Researcher: The target is a CheY-like receiver domain from Spirosoma: MDSLKTDQQTDTPYSPVHQHNFQKATLLVVEDQEDIWTLVHFSLKKFFPDVTLHRCANRKQVIGYLTNCLTNQTALPKLILQDLYLPQSAVGFGLLNDVRMLLGNQQQIPILVMSSSVAEADIRQAYQQGASFYIVKPQTMNRWLSLAQSLRQFWWEQGVLPLDSTGGSE

The starting nanobody, numbered sequentially along its chain, is: QVQLVESGGGLVQAGGSLRLSCAASGFTIRDADIAWYRQAPGKEREWVAAIFDPNNYIKYADSVKGRFTISRDNAKNTVYLQMNSLKPEDTAVYYCYVHEDEMYWGQGTQVTVSA

Predicted starting complex, target first:
Amino acid sequence: MDSLKTDQQTDTPYSPVHQHNFQKATLLVVEDQEDIWTLVHFSLKKFFPDVTLHRCANRKQVIGYLTNCLTNQTALPKLILQDLYLPQSAVGFGLLNDVRMLLGNQQQIPILVMSSSVAEADIRQAYQQGASFYIVKPQTMNRWLSLAQSLRQFWWEQGVLPLDSTGGSE
Amino acid sequence: QVQLVESGGGLVQAGGSLRLSCAASGFTIRDADIAWYRQAPGKEREWVAAIFDPNNYIKYADSVKGRFTISRDNAKNTVYLQMNSLKPEDTAVYYCYVHEDEMYWGQGTQVTVSA
């Protein structure tokens, strides 16, 4: 009878490794403008109903949030969406640098920079300072929804995000 | 108007100690993320020690843990790096880094550790 086992995996595309992406999953969004946050939140909520969306509006909120996770050994975000202009690009670049310094190589959380800027210098500097990807902000609601769907499909359903990283020792 | 002035570098034999200072003006270091970076010849700039503003969280690179100590004196608006048990591989230009609203870098101070 044991030789008659069928494949227990149904038509679902998710393996056990991808299912970890949803365990204690937080998506951190760094956005200082309330109207843009409203668009981002609406779009992400539609495609990430099973993921906690956490907003920080400035550097101190981001660093405070992450250092609290590290100190209390609670789950770090699985992915960070960071605006570049917060409200100036120098603030966003400094934050990207500081988050990479804080999290180090042992916590390789993807940071996706999201910006209206298409300036080659901004794109180059973002990658130099540790951005995992650079996303140009959509200009319409339909494009926001498409971006959110693509983020879910690529980073959550097909990719493998960092396993339950906590701020333990180190 | 922000200015960072490093001092305390020099030539030292392996096993020796140096204390680097970074005097800040134009802002208060209390509200900033603060770090020391270094850049060895032919290598990329790397951080070695940092203090993060909310929660006063301190972090060290693995290569310097137990040997280096970062601190600050808010009254003097100055950041320090105490470097003990120095090794030849610690030879680099050391830069003070401060991030309040923007990223600011000092001009650097040379540390040379002879075998």

Modeller: All structures and binding effects here are computed predictions, not experimental measurements.

Researcher: Does binding go down with D53→N/Y57→F/Y97→F?

Modeller: Yes, predicted binding falls steeply. In CDR2, position 53 loses its salt bridge to target K60, while F57 keeps the tyrosine's packing. In CDR3, F97 lacks the hydroxyl that hydrogen-bonded to target N97 and D98. Either polar loss could matter, but the mutations come together.

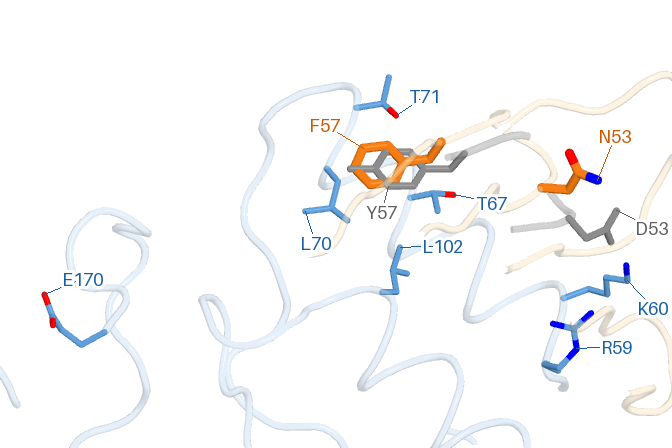
Y57→F and D53→N near target K60, T67, L70 and L102, with old side chains gray, new ones orange and target residues blue. Here and below, any dashes link polar atoms that lie close in one sampled model; only those that persist from model to model count as bonds in the text.

Researcher: Does D31→P, in CDR1, sacrifice binding strength?

Modeller: Yes, the prediction is weaker. D31 makes a salt bridge to target K60 and a backbone hydrogen bond to target R59. Proline keeps neither, probably because it is uncharged and constrains the backbone.

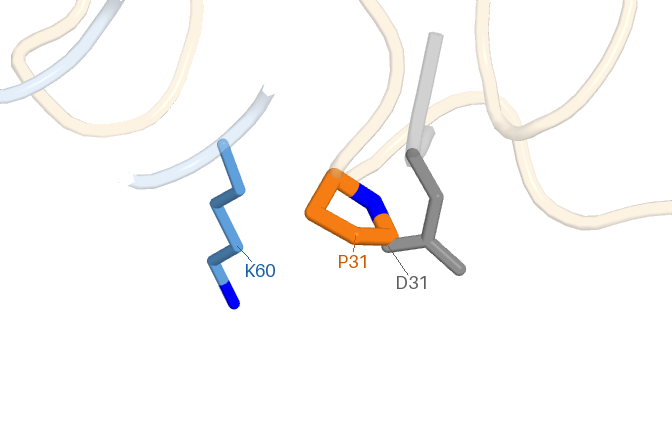
D31→P beside target K60.

Researcher: Is D33→P/A35→G/N55→D harmful or helpful?

Modeller: Very harmful, apparently: no reliable complex is predicted. In the incumbent, still the starting design, CDR1's D33 pairs with target R59 and A35 rests against target M101, while CDR2's N55 hydrogen-bonds to target T67 and N68. Proline removes a charge, glycine a methyl and aspartate a hydrogen-bond donor, so blame cannot be assigned.

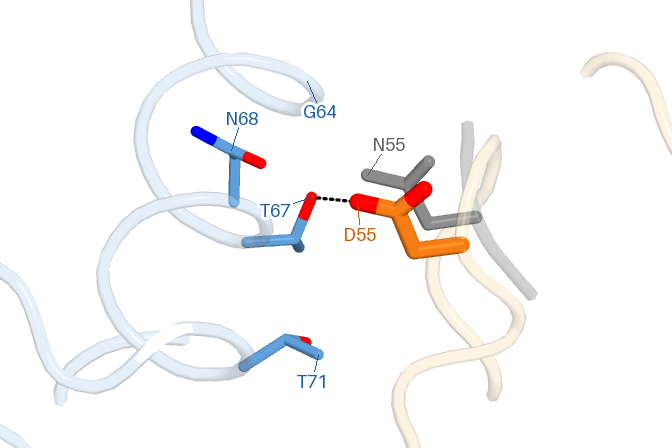
N55→D near target G64, T67, N68 and T71.

Researcher: Would H99→G, in CDR3, hurt the binder's grip?

Modeller: No, it is expected to improve it, and this variant becomes the incumbent. Histidine lies against target R59, G94 and D98, hydrogen-bonding to the last. Glycine offers just a backbone hydrogen bond to R59. Binder M103 also reaches target N97, though binder D31 loses its bonds. The contacts alone don't explain the gain; perhaps removing bulk lets the loop settle.

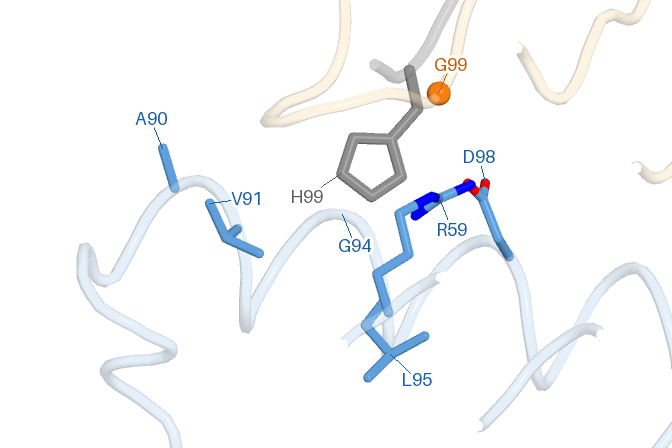
H99→G among target R59, G94 and D98.

Researcher: Should A50→V/F52→S/Y57→T, all in CDR2, be avoided?

Modeller: Yes, predicted binding collapses, with no dependable placement. A50 touches target M101, F52 covers target I63, T67, M101 and L102, and Y57 lies along target T67, L70 and L102. Two small polar side chains probably cannot replace rings on this largely hydrophobic patch, and valine may add crowding.

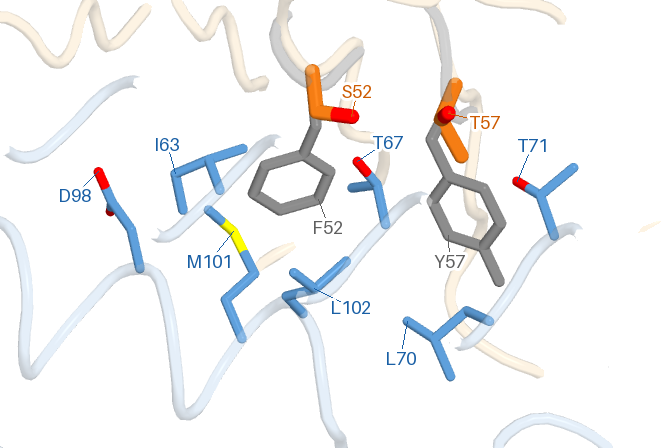
F52→S and Y57→T laid onto the incumbent's pose, near target I63, L70, M101 and L102.

Researcher: Pick the word for Y57→R/G99→K/D101→T: stronger or weaker?

Modeller: Much weaker in the prediction, and the binding arrangement is uncertain. Arginine brings charge to the target leucines that Y57 covers. In CDR3, lysine puts a positive side chain where G99 bonds to target R59, and threonine replaces D101, whose backbone bonds to that of target V91. The effects cannot be separated.

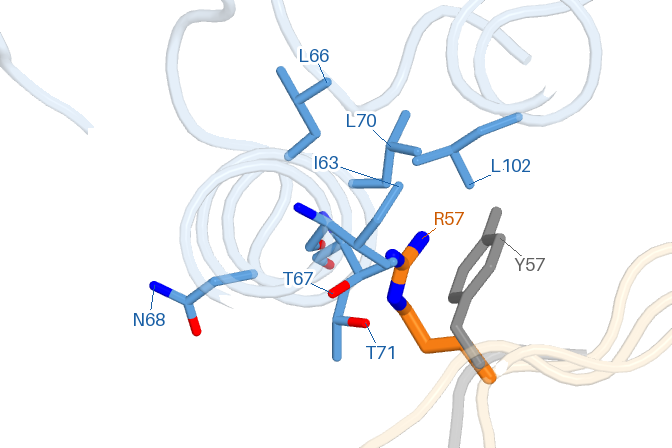
Y57→R laid onto the incumbent's pose, near target T67, L70 and L102.

Researcher: After D33→N/A35→L/F52→M, is binding lower?

Modeller: Yes, far lower, as modelled. Binder N33 trades the salt bridge with target R59 for a hydrogen bond to target D98. L35 still meets target M101, and M52 covers much of the phenylalanine's patch, but framework Y37 loses M101. Leucine's bulk or the missing ring may disturb the fit, though neither is isolated.

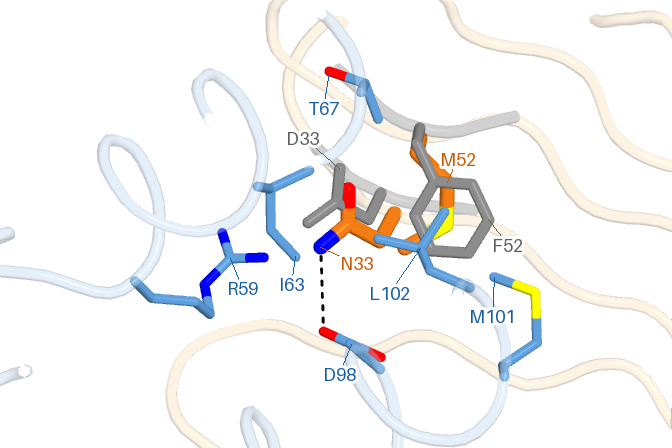
F52→M and D33→N near target R59, I63, D98 and M101.

Researcher: Does F52→I alone cost binding strength?

Modeller: Yes, heavily, by prediction; no convincing complex forms. Isoleucine is hydrophobic too, so oiliness seems insufficient here. Phenylalanine's flat ring probably spans target I63, M101 and L102 in a way a shorter, branched chain cannot.

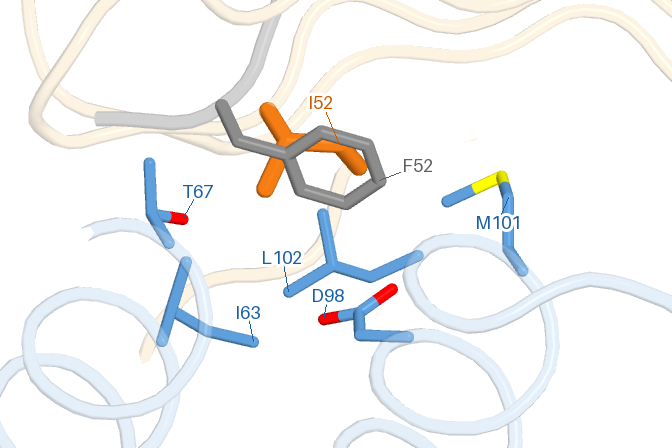
F52→I among target I63, T67, M101 and L102.

Researcher: Does Y57→N help or harm?

Modeller: It does severe predicted harm, leaving the binder without a trustworthy position. Asparagine is short and polar, and presumably cannot cover target T67, L70 and L102 as the ring does. This loss needs no accompanying mutation.

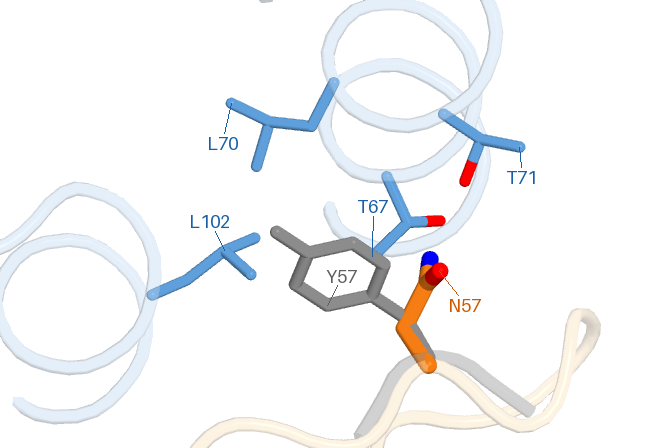
Y57→N laid onto the incumbent's pose, near target T67, L70 and L102.

Researcher: Would D33→Y loosen the grip?

Modeller: Yes, the computed grip weakens greatly. Tyrosine gives up the salt bridge to target R59 and leans on target I63, D98 and L102. Meanwhile, binder A35 and A50 come off target M101. The large ring may wedge the surfaces apart.

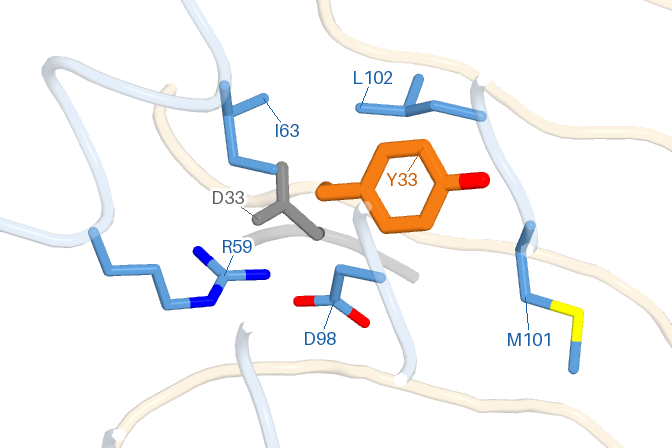
D33→Y near target R59, I63, D98 and L102.

Researcher: Is K59→Y/Y97→V/G99→D one to avoid?

Modeller: Yes, expected binding plunges and no credible arrangement emerges. Binder K59, in CDR2, bonds to the backbone of target L102 and pairs with target E170, while binder Y97 hydrogen-bonds to target D98. Their replacements are ill suited to those roles, and aspartate at 99 could repel D98. Any of these might contribute.

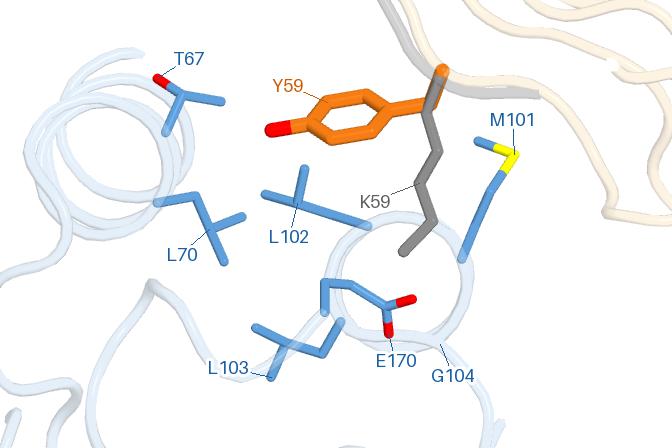
K59→Y laid onto the incumbent's pose, near target M101, L102 and E170.

Researcher: Stronger or weaker with A32→S/E100→K/E102→D?

Modeller: Stronger, the prediction says, so all three are carried forward. Position 32, in CDR1, has no stable target contact either way. In CDR3, K100 only grazes target R59, where glutamate had a backbone hydrogen bond, and D102 keeps its contact with target A90. Binder D33 and F52 gain packing on target D98, and binder P54 on target K60. The benefit may be indirect, and no single mutation earns the credit.

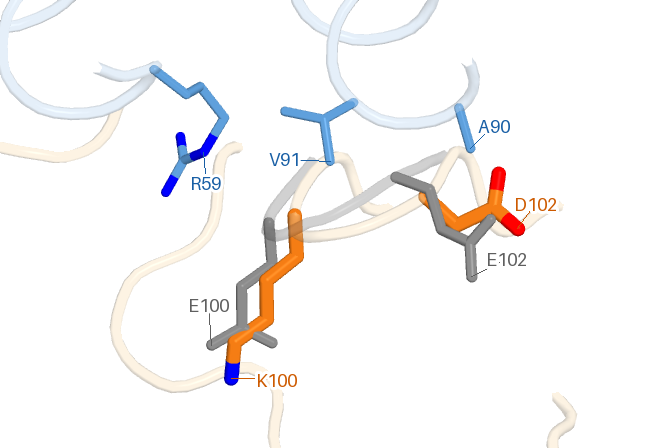
E102→D and E100→K near target R59, A90 and V91.

Researcher: Does binding drop with F52→Y/D53→V/D102→M?

Modeller: Yes, sharply in the model, which finds no secure placement. Tyrosine adds a hydroxyl where F52 sits against target I63, D98, M101 and L102, possibly crowding that site. Binder D53, now only brushing target K60 and I63, and binder D102, beside target A90, both lose their charge, so the hydroxyl may not be responsible.

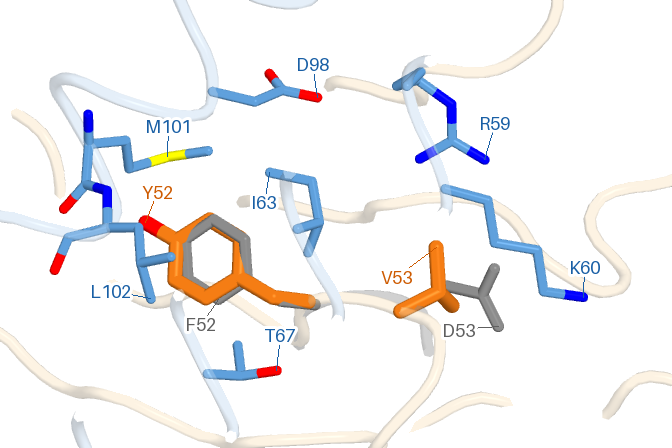
F52→Y and D53→V laid onto the incumbent's pose, near target K60, I63, M101 and L102.

Researcher: Does D53→Y/K100→E/M103→N give up strength?

Modeller: Yes, a great deal of predicted strength. Y53 gains packing against target K60, and position 100 stays marginal. CDR3's M103 lies across target F93, G94, N97 and Q129, whereas asparagine only skims the surface. Losing that long nonpolar chain is a plausible cause, though not isolated.

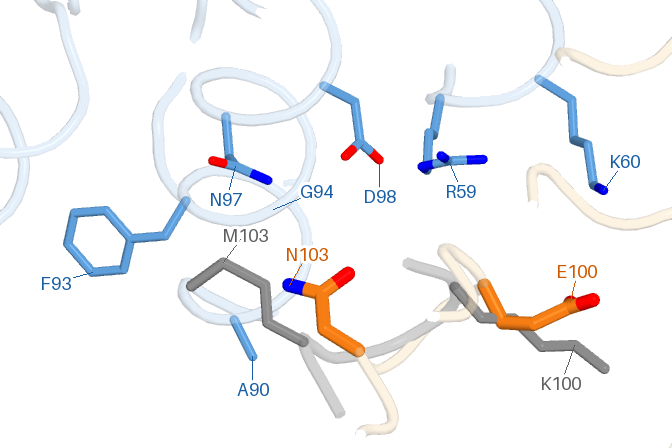
M103→N and K100→E near target R59, F93, G94 and N97.

Researcher: Harmful or helpful: D33→H/N55→R/D102→L?

Modeller: Harmful, going by the prediction. H33 touches target I63 and D98 but lacks the salt bridge to target R59. R55 keeps hydrogen bonds to target G64 and N68 while losing the one to T67, and L102 on the binder still meets target A90. The polar fit may be poorer overall.

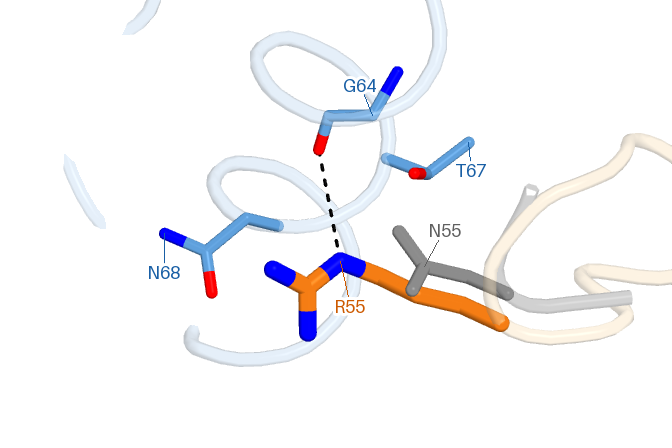
N55→R near target G64, T67 and N68.

Researcher: Would D53→I/K59→I/G99→K hurt the hold on the target?

Modeller: Yes, the modelled hold is far weaker. I53 stays peripheral. I59 touches target M101 and L102 but cannot make lysine's hydrogen bonds to their backbone. K99 gains a salt bridge with target D98, yet sits near the like-charged target R59. Repulsion, crowding and lost bonds could each contribute.

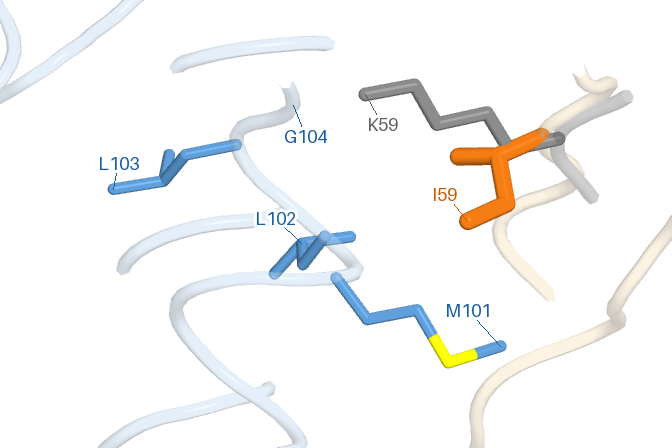
K59→I beside target M101, L102, L103 and G104.

Researcher: Should Y97→H be avoided?

Modeller: Yes, predicted binding drops drastically. Tyrosine hydrogen-bonds to target N97 and D98 and presses against D98 and M101. Histidine holds no lasting contact, and binder A35 and A50 lose M101 as well. Tyrosine's reach and hydroxyl seem important, which fits the earlier variants containing phenylalanine or valine here.

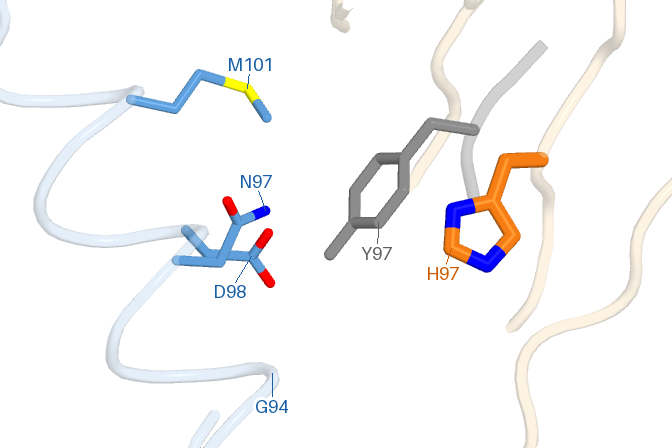
Y97→H near target G94, N97, D98 and M101.

Researcher: And R30→D/D33→N/I34→V, all in CDR1: stronger or weaker?

Modeller: Stronger, as computed, and all three are kept. Positions 30 and 34 have no persistent target contact before or after. D33 pairs with target R59 but sits close to the negative target D98; asparagine gives up the salt bridge and hydrogen-bonds to D98. Relieving that repulsion may help, but it isn't isolated, and D33→N also appears in the much poorer variant with A35→L/F52→M.

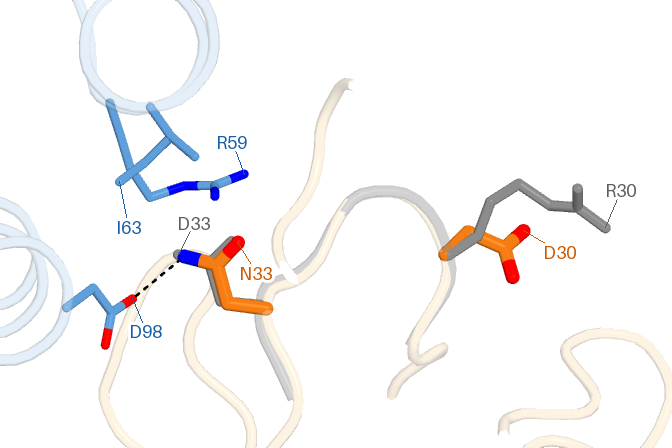
D33→N and R30→D near target R59, I63 and D98.

Researcher: Which design is best overall?

Modeller: That last one, carrying R30→D/A32→S/D33→N/I34→V/H99→G/E100→K/E102→D. It has a confidently modelled interface and far better predicted binding than the start: QVQLVESGGGLVQAGGSLRLSCAASGFTIDDSNVAWYRQAPGKEREWVAAIFDPNNYIKYADSVKGRFTISRDNAKNTVYLQMNSLKPEDTAVYYCYVGKDDMYWGQGTQVTVSA

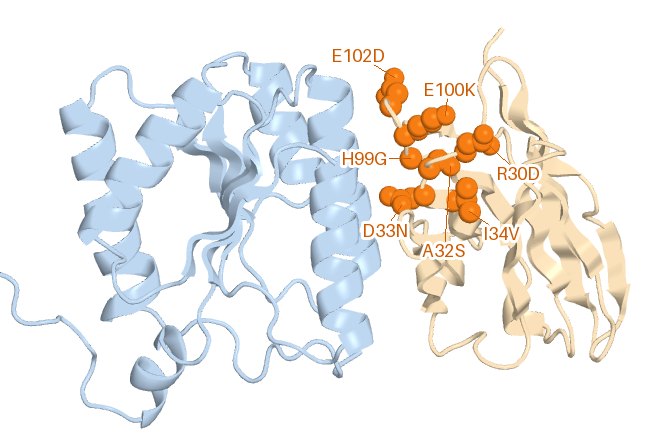
The final complex, with the target pale blue, the binder pale orange and side chains that differ from the start as orange spheres.

Researcher: What does this target want from a binder?

Modeller: The predictions favor aromatic cover for its helical patch of I63, L70, M101 and L102, supplied by binder F52 and Y57. Binder A35, Y37, W47 and A50 surround target M101, and binder Y97 hydrogen-bonds to target N97 and D98. Single mutations give the clearest support for keeping F52, Y57, Y97 and D31, the acid facing target K60, and for glycine over histidine at 99.

With less certainty, they favor a small polar residue at binder position 33 beside target D98, asparagine at 55 for target T67 and N68, lysine at 59 for the backbone of target L102, and methionine at 103 over target F93. They disfavor shrinking the three key aromatics, proline at 31, and bulk at 33 or 99.